Biochemist: The target is the bacterial flagellum-specific peptidoglycan hydrolase FlgJ.

Target sequence: MLKTKFPVAFICLFFIVTPISAQRLSALTYVKANKDRAIAFMHQFGLPASIILAVAMHESAHGNSKIARHLNNHFGIKGPNRNRRIRSAYKDYESVDESYLDFVHCLQTRPAFQQLFDKYPINDYQSWVKGIARGGYAGSRQWARQVINMIERYHLDELDSIPGQKIMQ

Starting minibinder: MTEEEREERREKLLKMFFKKYLNSAEQARKEGNEELKKVYLKFAKRFFKENDFSEEEAEKYLKQIEEVWNAK

Computed backbone of the complex, before any changes:
Amino acid sequence: MLKTKFPVAFICLFFIVTPISAQRLSALTYVKANKDRAIAFMHQFGLPASIILAVAMHESAHGNSKIARHLNNHFGIKGPNRNRRIRSAYKDYESVDESYLDFVHCLQTRPAFQQLFDKYPINDYQSWVKGIARGGYAGSRQWARQVINMIERYHLDELDSIPGQKIMQ
Amino acid sequence: MTEEEREERREKLLKMFFKKYLNSAEQARKEGNEELKKVYLKFAKRFFKENDFSEEEAEKYLKQIEEVWNAK
């Protein structure tokens, strides 16, 4: 009795990895690079780290906008520009820290925003964002929703619970 | 709220904000972060110049800025 050969199916296993979207990777990279400065400014100046990051991410396309890359302007603030290569109505800064602090300074000096610092707790990012929008920062309800969505999508509100650094001796 | 009460609240907030820049600069100095110390002191000076403080307050605050700037 002759046995027929058994066909061996060659299975080529292609491991298909679903890539993280370029937008999500860009956002996570930005948060990793900037969360420590946002947390520090939260404790130093009394505002949510989540809103600092979310506004910066929204206004700078996660740090990838032309004005963020060339002017260090992460918040789209208009003002003096002494950059000799990039002519723009957007303000230039010597560092990213300066643009983050200029955002805080804007909230501290404009009457529409000053009261936020003694009205809402740091863990109430929704009230902060709505207050900034109502004060005319970007002038639209869509802006507030977009910023809140940024906080919630990337869980930036978790940063608002991080305690300040305590130095013993 | 009256105009006087609103102005007193604003003045109190402005003084508090100025102190936060100065304290942040001192903390950066203690941590050895000279670049960040200079940024905080730049904003302390700017905050001061953009708001109306008396000449007496101005002299006091400028001395406090210089002390942090020159401290080792």
């Amino acid at each position: 009795m002759l046995k027929t050969k058994f066909p061996v199916a060659f299975i080529c296993l292609f491991f298909i990895v679903t890539p993280i979207s370029a937008q999500r990777l860009s956002a996570l990279t930005y948060v990793k690079a900037n969360k420590d400065r946002a947390i520090a400014f939260m404790h130093q100046f009394g505002l949510p780290a989540s809103i600092i990051l979310a506004v910066a991410m929204h206004e700078s396309a996660h740090g990838n906008s032309k004005i963020a890359r060339h002017l260090n302007n992460h918040f789209g603030i208009k003002g003096p520009n002494r950059n000799r290569r990039i002519r723009s109505a957007y303000k230039d800064y010597e560092s990213v820290d300066e643009s983050y602090l200029d955002f805080v300074h804007c909230l501290q000096t404009r009457p529409a925003f000053q009261q936020l610092f003694d009205k809402y707790p740091i863990n109430d990012y929704q009230s902060w964002v709505k207050g900034i929008a109502r004060g005319g920062y970007a002038g639209s309800r869509q802006w507030a929703r977009q910023v809140i969505n940024m906080i919630e999508r990337y869980h930036l509100d978790e940063l608002d619970s991080i305690p300040g650094q305590k130095i013993m001796q | 709220m009256t105009e006087e009460e609103r102005e007193e609240r604003r003045e109190k907030l402005l003084k508090m904000f100025f102190k936060k820049y100065l304290n942040s600069a001192e903390q950066a100095r203690k941590e050895g972060n000279e670049e960040l110390k200079k940024v905080y002191l730049k904003f302390a000076k700017r905050f001061f110049k953009e708001n109306d403080f008396s000449e007496e307050e101005a002299e006091k605050y400028l001395k406090q800025i210089e002390e942090v700037w020159n401290a080792k």

Structural biologist: All the structures and binding effects here are computed predictions, with no experimental measurements behind them.

Biochemist: How does a candidate with the binder swaps Arg9Lys/Leu36Lys/Phe43Glu compare with the start?

Structural biologist: It ranks far worse, so the start remains our baseline, the best design so far. There, Arg9 in helix 1 forms a salt bridge with target Asp118. In helix 2, Leu36 rests against target Asp97, and Phe43 lies across target Glu98, Leu101, Asp102 and His105. The candidate cannot be placed reliably. Glutamate among those acids probably causes repulsion, but the swaps aren't separated.

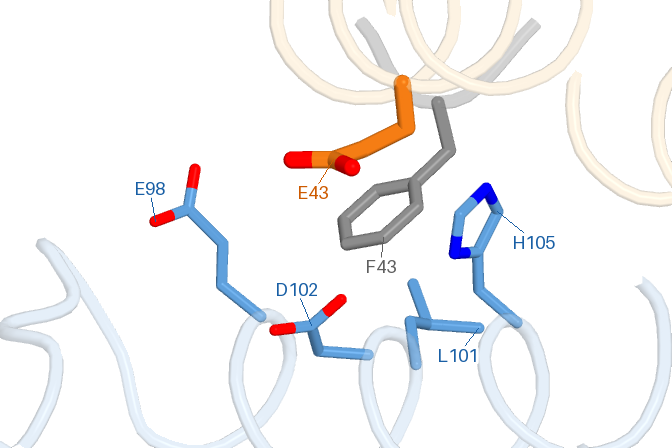
Phe43Glu is overlaid on the earlier pose, with the old side chain gray, the new one orange, and target Glu98, Leu101, Asp102 and His105 blue. In every panel, a dashed line is a polar contact in that particular model; the description keeps to bonds found in a majority of the models.

Biochemist: What about Lys20Gln, in helix 1?

Structural biologist: It is predicted to boost binding and becomes the baseline. Lysine leans on target Phe45; glutamine keeps that contact and adds target Gln44. A neutral amide may suit this partly aromatic, partly polar patch better than a charge does.

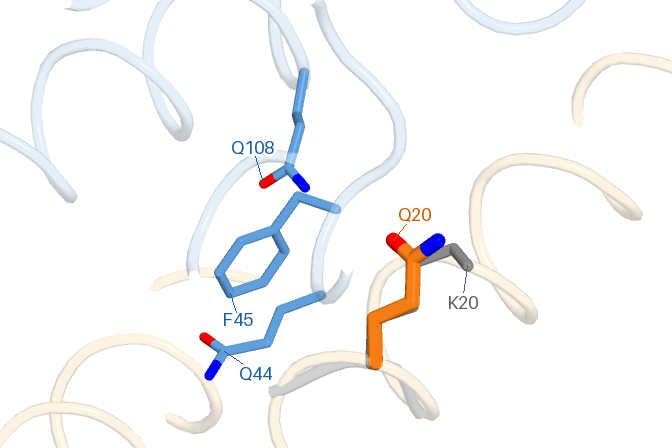
Lys20Gln is shown with target Gln44, Phe45 and Gln108.

Biochemist: And Asn23Phe, a turn further along?

Structural biologist: Predicted affinity is much lower. Asn23 has no persistent contact with the target, yet with phenylalanine there is no dependable bound arrangement. The contacts don't explain this loss.

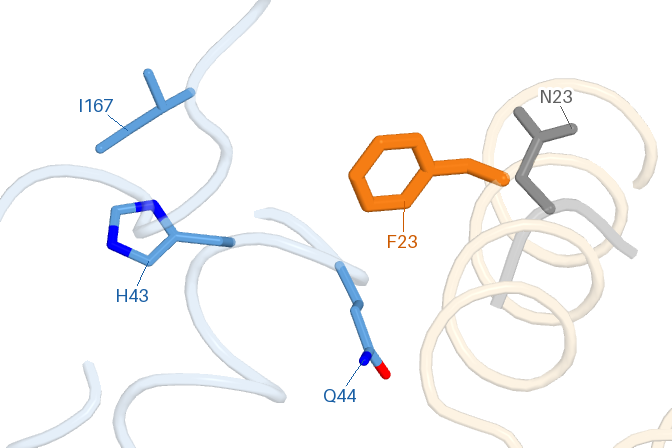
Asn23Phe appears with target His43, Gln44 and Ile167.

Biochemist: What does Glu50Asp do in helix 2?

Structural biologist: It ranks about the same, so the baseline stands. The shorter acid retains the hydrogen bond to target His105 and also nestles against that residue, without an evident benefit.

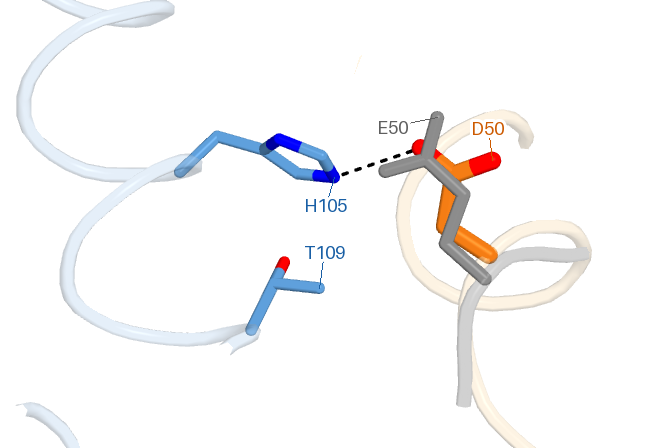
Glu50Asp is drawn beside target His105 and Thr109.

Biochemist: How does Phe47Ala fare, in the same helix?

Structural biologist: It is expected to reduce affinity sharply. The ring covers target His105 and Thr109, whereas alanine only grazes His105. Binder Arg9 and Leu13 also lose target Asp118, and binder Phe17 loses target Phe117. New polar contacts, including a salt bridge from binder Lys12 to Asp118, don't compensate. The ring may help seat the whole interface.

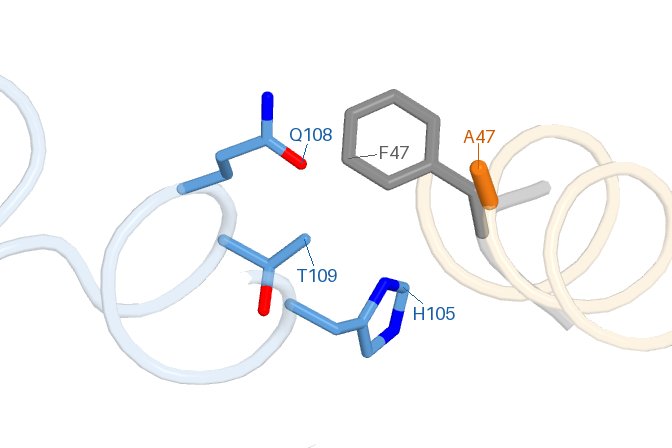
Phe47Ala is shown with target His105, Gln108 and Thr109.

Biochemist: What happens with Arg10Met, early in helix 1?

Structural biologist: The predicted effect is strongly negative. Arg10 only brushes target Gln114 in this baseline, and methionine finds no lasting partner. Although some contacts appear elsewhere, binder Arg9 and Leu13 let go of target Asp118, and binder Tyr21 loses its packing against target Gln108. The cost may therefore be indirect.

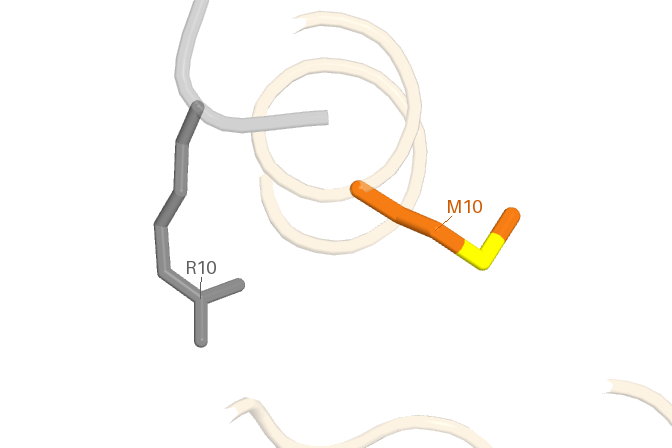
Arg10Met is shown with the old binder overlaid on the new pose and no target residue close enough to draw.

Biochemist: What if the binder takes Gln20Glu?

Structural biologist: That candidate ranks far worse. Glutamine sits against target Gln44 and Phe45, while the glutamate version has no convincing placement. The side chains are nearly the same shape, which points to charge. Stripping water from a carboxylate beside an aromatic ring is probably costly.

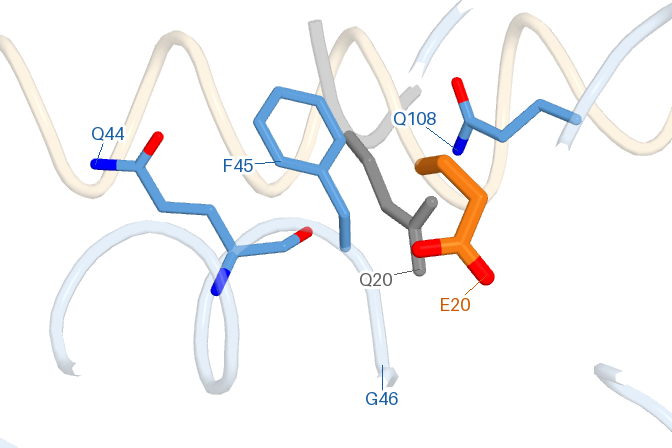
Gln20Glu appears with target Gln44, Phe45, Gly46 and Gln108.

Biochemist: And Leu13Lys/Tyr21Ser/Lys30Tyr, all in helix 1?

Structural biologist: Together they are predicted to diminish binding greatly. In the baseline, Leu13 touches target Gln114 and Asp118, while Tyr21 lies against target Phe45 and Gln108, hydrogen bonding to the latter. Lys30 has no regular partner. No trustworthy complex emerges for the candidate, plausibly because the leucine and tyrosine packing is gone, though I can't single out a swap.

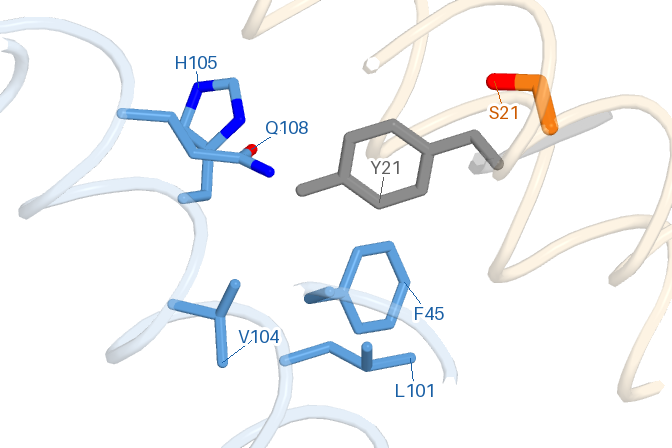
Tyr21Ser is overlaid on the earlier pose, with target Phe45, Leu101, Val104, His105 and Gln108.

Biochemist: What does Phe43Thr do by itself?

Structural biologist: Predicted affinity is far lower. Phenylalanine spans target Glu98, Leu101, Asp102 and His105, and with threonine the binder's position becomes uncertain. This swap adds no charge, which suggests that the ring's broad surface matters in itself. Threonine is also less comfortable in a helix.

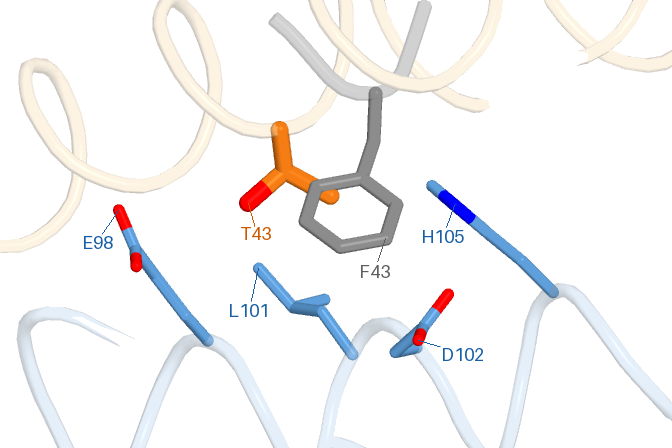
Phe43Thr is drawn with target Glu98, Leu101, Asp102 and His105.

Biochemist: How about Leu36Met/Val39Leu/Glu50Asp, along helix 2?

Structural biologist: This candidate is expected to enhance affinity, and all its swaps join Gln20 in the baseline. Met36 keeps the contact with target Asp97 and reaches target Phe41. Where Val39 meets only target Glu98, Leu39 also meets Asp97 and Leu101. Asp50 again adds packing to its hydrogen bond with target His105. Since Glu50Asp alone changes little, the longer hydrophobic side chains are the likely contributors, though neither is tested separately.

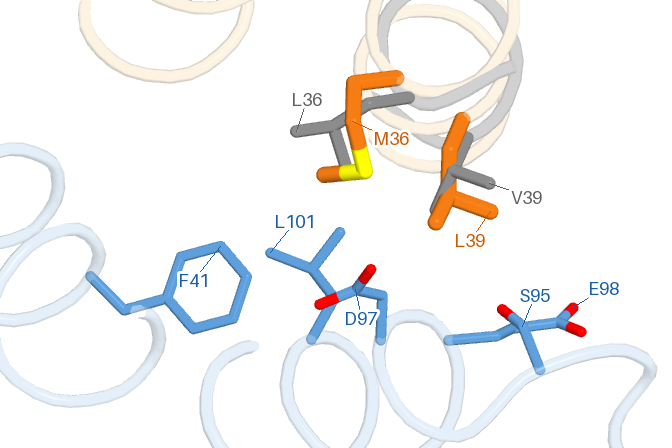
Val39Leu and Leu36Met are shown with target Phe41, Ser95, Asp97, Glu98 and Leu101.

Biochemist: What comes of Asn23Asp/Phe48Tyr/Trp69Glu, one swap in each helix?

Structural biologist: Predicted affinity is essentially unchanged, and the swaps aren't kept. None of these positions engages the target consistently, before or after, which may be why they are tolerated.

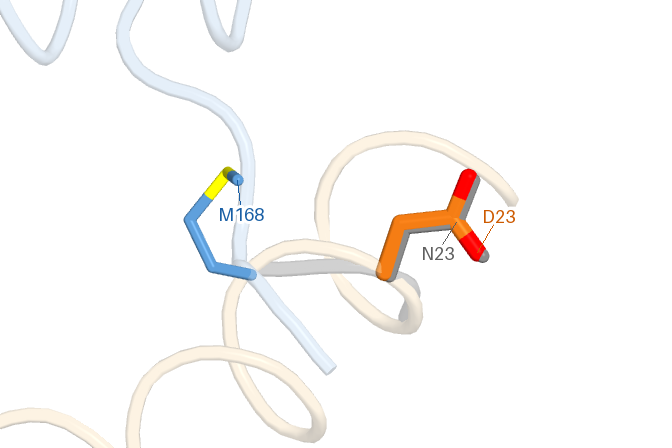
Asn23Asp appears with target Met168.

Biochemist: And Leu14Ser/Gln20Leu/Tyr40Leu?

Structural biologist: That ranks much worse. Tyr40, in helix 2, fits against target Phe41, Gln44, Phe45 and Leu101 and hydrogen bonds to Gln44; leucine retains only Phe45. Position 20 also loses target Gln44, and Ser14 gives up leucine's faint touch on target Gln108 and Gln114. Elsewhere, binder Ser24 gains a hydrogen bond to the backbone of target Gln44, but contacts with target Asp97 and Asp118 disappear. Losing the tyrosine is a plausible cause, though its share is unknown.

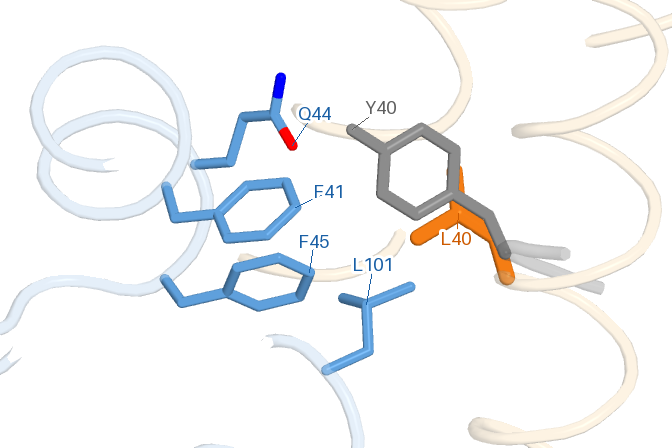
Tyr40Leu is shown with target Phe41, Gln44, Phe45 and Leu101.

Biochemist: What is the prediction for Asn23Thr/Met36Lys/Tyr40Thr?

Structural biologist: The predicted effect is negative, and large. Thr40 holds none of the tyrosine's contacts, Lys36 trades target Phe41 and Asp97 for a glancing touch on Gln44, and position 23 still has no partner. The binder shifts, gaining hydrogen bonds while its Tyr21 leaves target Phe45 and its Arg9 and Leu13 leave target Asp118. Those new bonds seem a poor substitute for the lost packing.

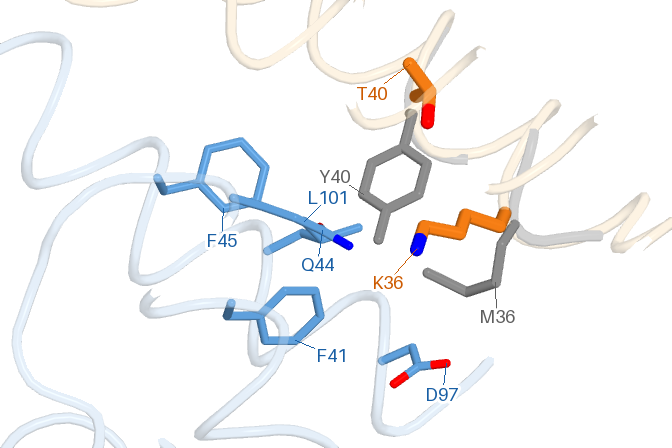
Tyr40Thr and Met36Lys are drawn with target Phe41, Gln44, Phe45, Asp97 and Leu101.

Biochemist: Where does Ser24Glu/Tyr40Thr/Arg46Ile land?

Structural biologist: It is predicted to diminish binding severely. In the baseline, Ser24 in helix 1 sits against target Gln44, and Arg46 in helix 2 forms a salt bridge with target Asp102 and touches His105, despite the like charge of target Lys91 nearby. The candidate has no credible docked position. Crowding at position 24, the missing Tyr40 ring and removal of the arginine could each contribute.

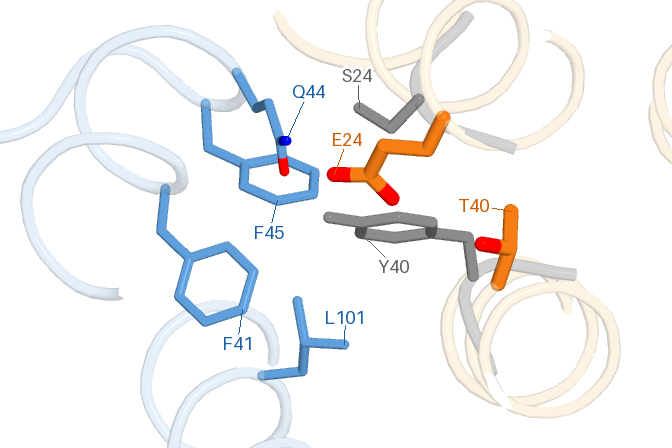
Tyr40Thr and Ser24Glu are overlaid on the earlier pose, with target Phe41, Gln44, Phe45 and Leu101.

Biochemist: What about Asn23Asp alone?

Structural biologist: The predicted effect is neutral, so Asn23 stays. Neither side chain makes a sustained target contact. Given the phenylalanine result, this position may accept small polar residues more readily than a bulky ring.

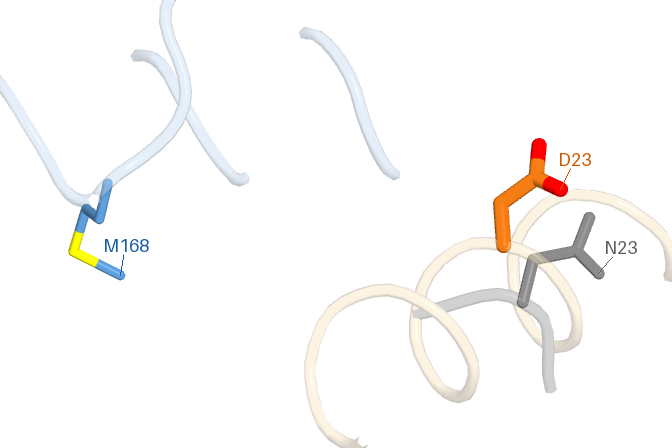
Asn23Asp is shown with target Met168.

Biochemist: And Gln27Glu, further along helix 1?

Structural biologist: It ranks about level with the baseline and isn't adopted. Neither residue holds on to the target. The same amide-to-acid swap is very costly at binder position 20, so the price of a charge appears to depend on its surroundings.

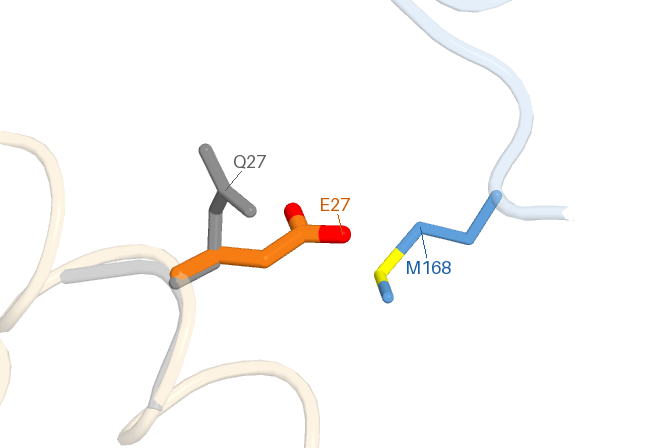
Gln27Glu is drawn with target Met168.

Biochemist: What does Glu59Lys do in helix 3?

Structural biologist: Predicted affinity hardly moves, and the baseline stays. This position lies away from the target with either charge, so there is no interface contact to alter.

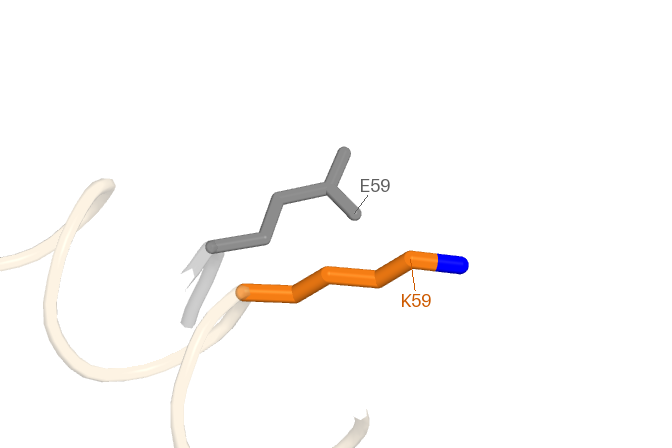
Glu59Lys is shown with no target residue near enough to draw.

Biochemist: How does Arg9Ala/Glu26Met/Phe47Tyr compare?

Structural biologist: It ranks worse. Alanine removes the salt bridge to target Asp118, and binder Leu13 loses that residue too. Position 26, in helix 1, has no stable contact either way. Tyr47 keeps the baseline ring's contacts with target His105 and Gln108 and adds Thr109. I suspect the loss at Asp118, but the swaps come together, so that is an inference.

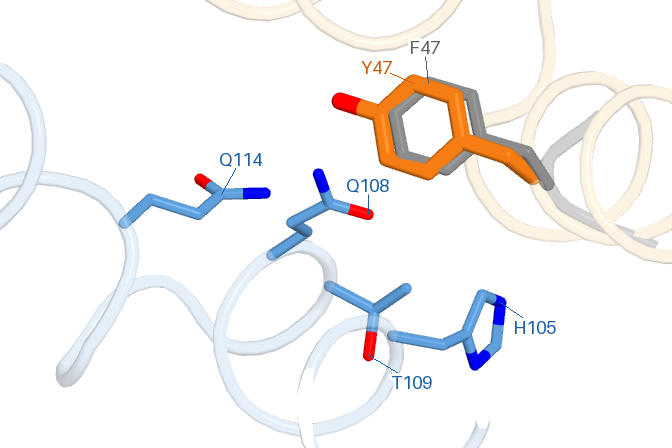
Phe47Tyr appears with target His105, Gln108, Thr109 and Gln114.

Biochemist: Which design ranks best overall?

Structural biologist: The one carrying Lys20Gln/Leu36Met/Val39Leu/Glu50Asp. It ranks better than the start, and its interface is predicted with confidence.

Its sequence is: MTEEEREERREKLLKMFFKQYLNSAEQARKEGNEEMKKLYLKFAKRFFKDNDFSEEEAEKYLKQIEEVWNAK

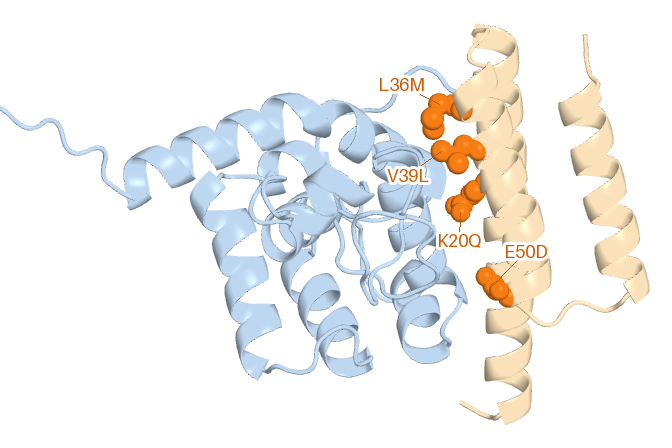
The whole final complex shows the target in pale blue and the binder in pale orange, with side chains that differ from the start as orange spheres.

Biochemist: So what does this target want from a binder?

Structural biologist: The predictions favor large aromatic side chains along binder helix 2. Tyr40 covers target Phe41, Phe45 and Leu101 and hydrogen bonds to Gln44, Phe43 spans the target helix from Glu98 to His105, and Phe47 meets target His105 and Gln108. Beside them, the hydrophobic pair Met36 and Leu39 extends the packing. Binder Lys42 and Arg46 supply positive charges for target Glu98 and Asp102, and either acid serves at position 50.

On helix 1, they favor neutral Gln20 against target Gln44 and Phe45, in a design that also retains the packing of Leu13, Phe17, Tyr21 and little Ser24. Binder Arg9 pairs with target Asp118, and Arg10 hydrogen bonds to target Gln114.

The clearest things to avoid in the binder are small residues at 43 or 47, an acid at 20, methionine at 10 and phenylalanine at 23. Shrinking Tyr21 or Tyr40, placing lysine at 36 or removing Arg9 also looks unfavorable, though that evidence comes only from combined swaps. The charge swaps at 23, 27 and 59, outside the contact surface, leave predicted affinity about where it is.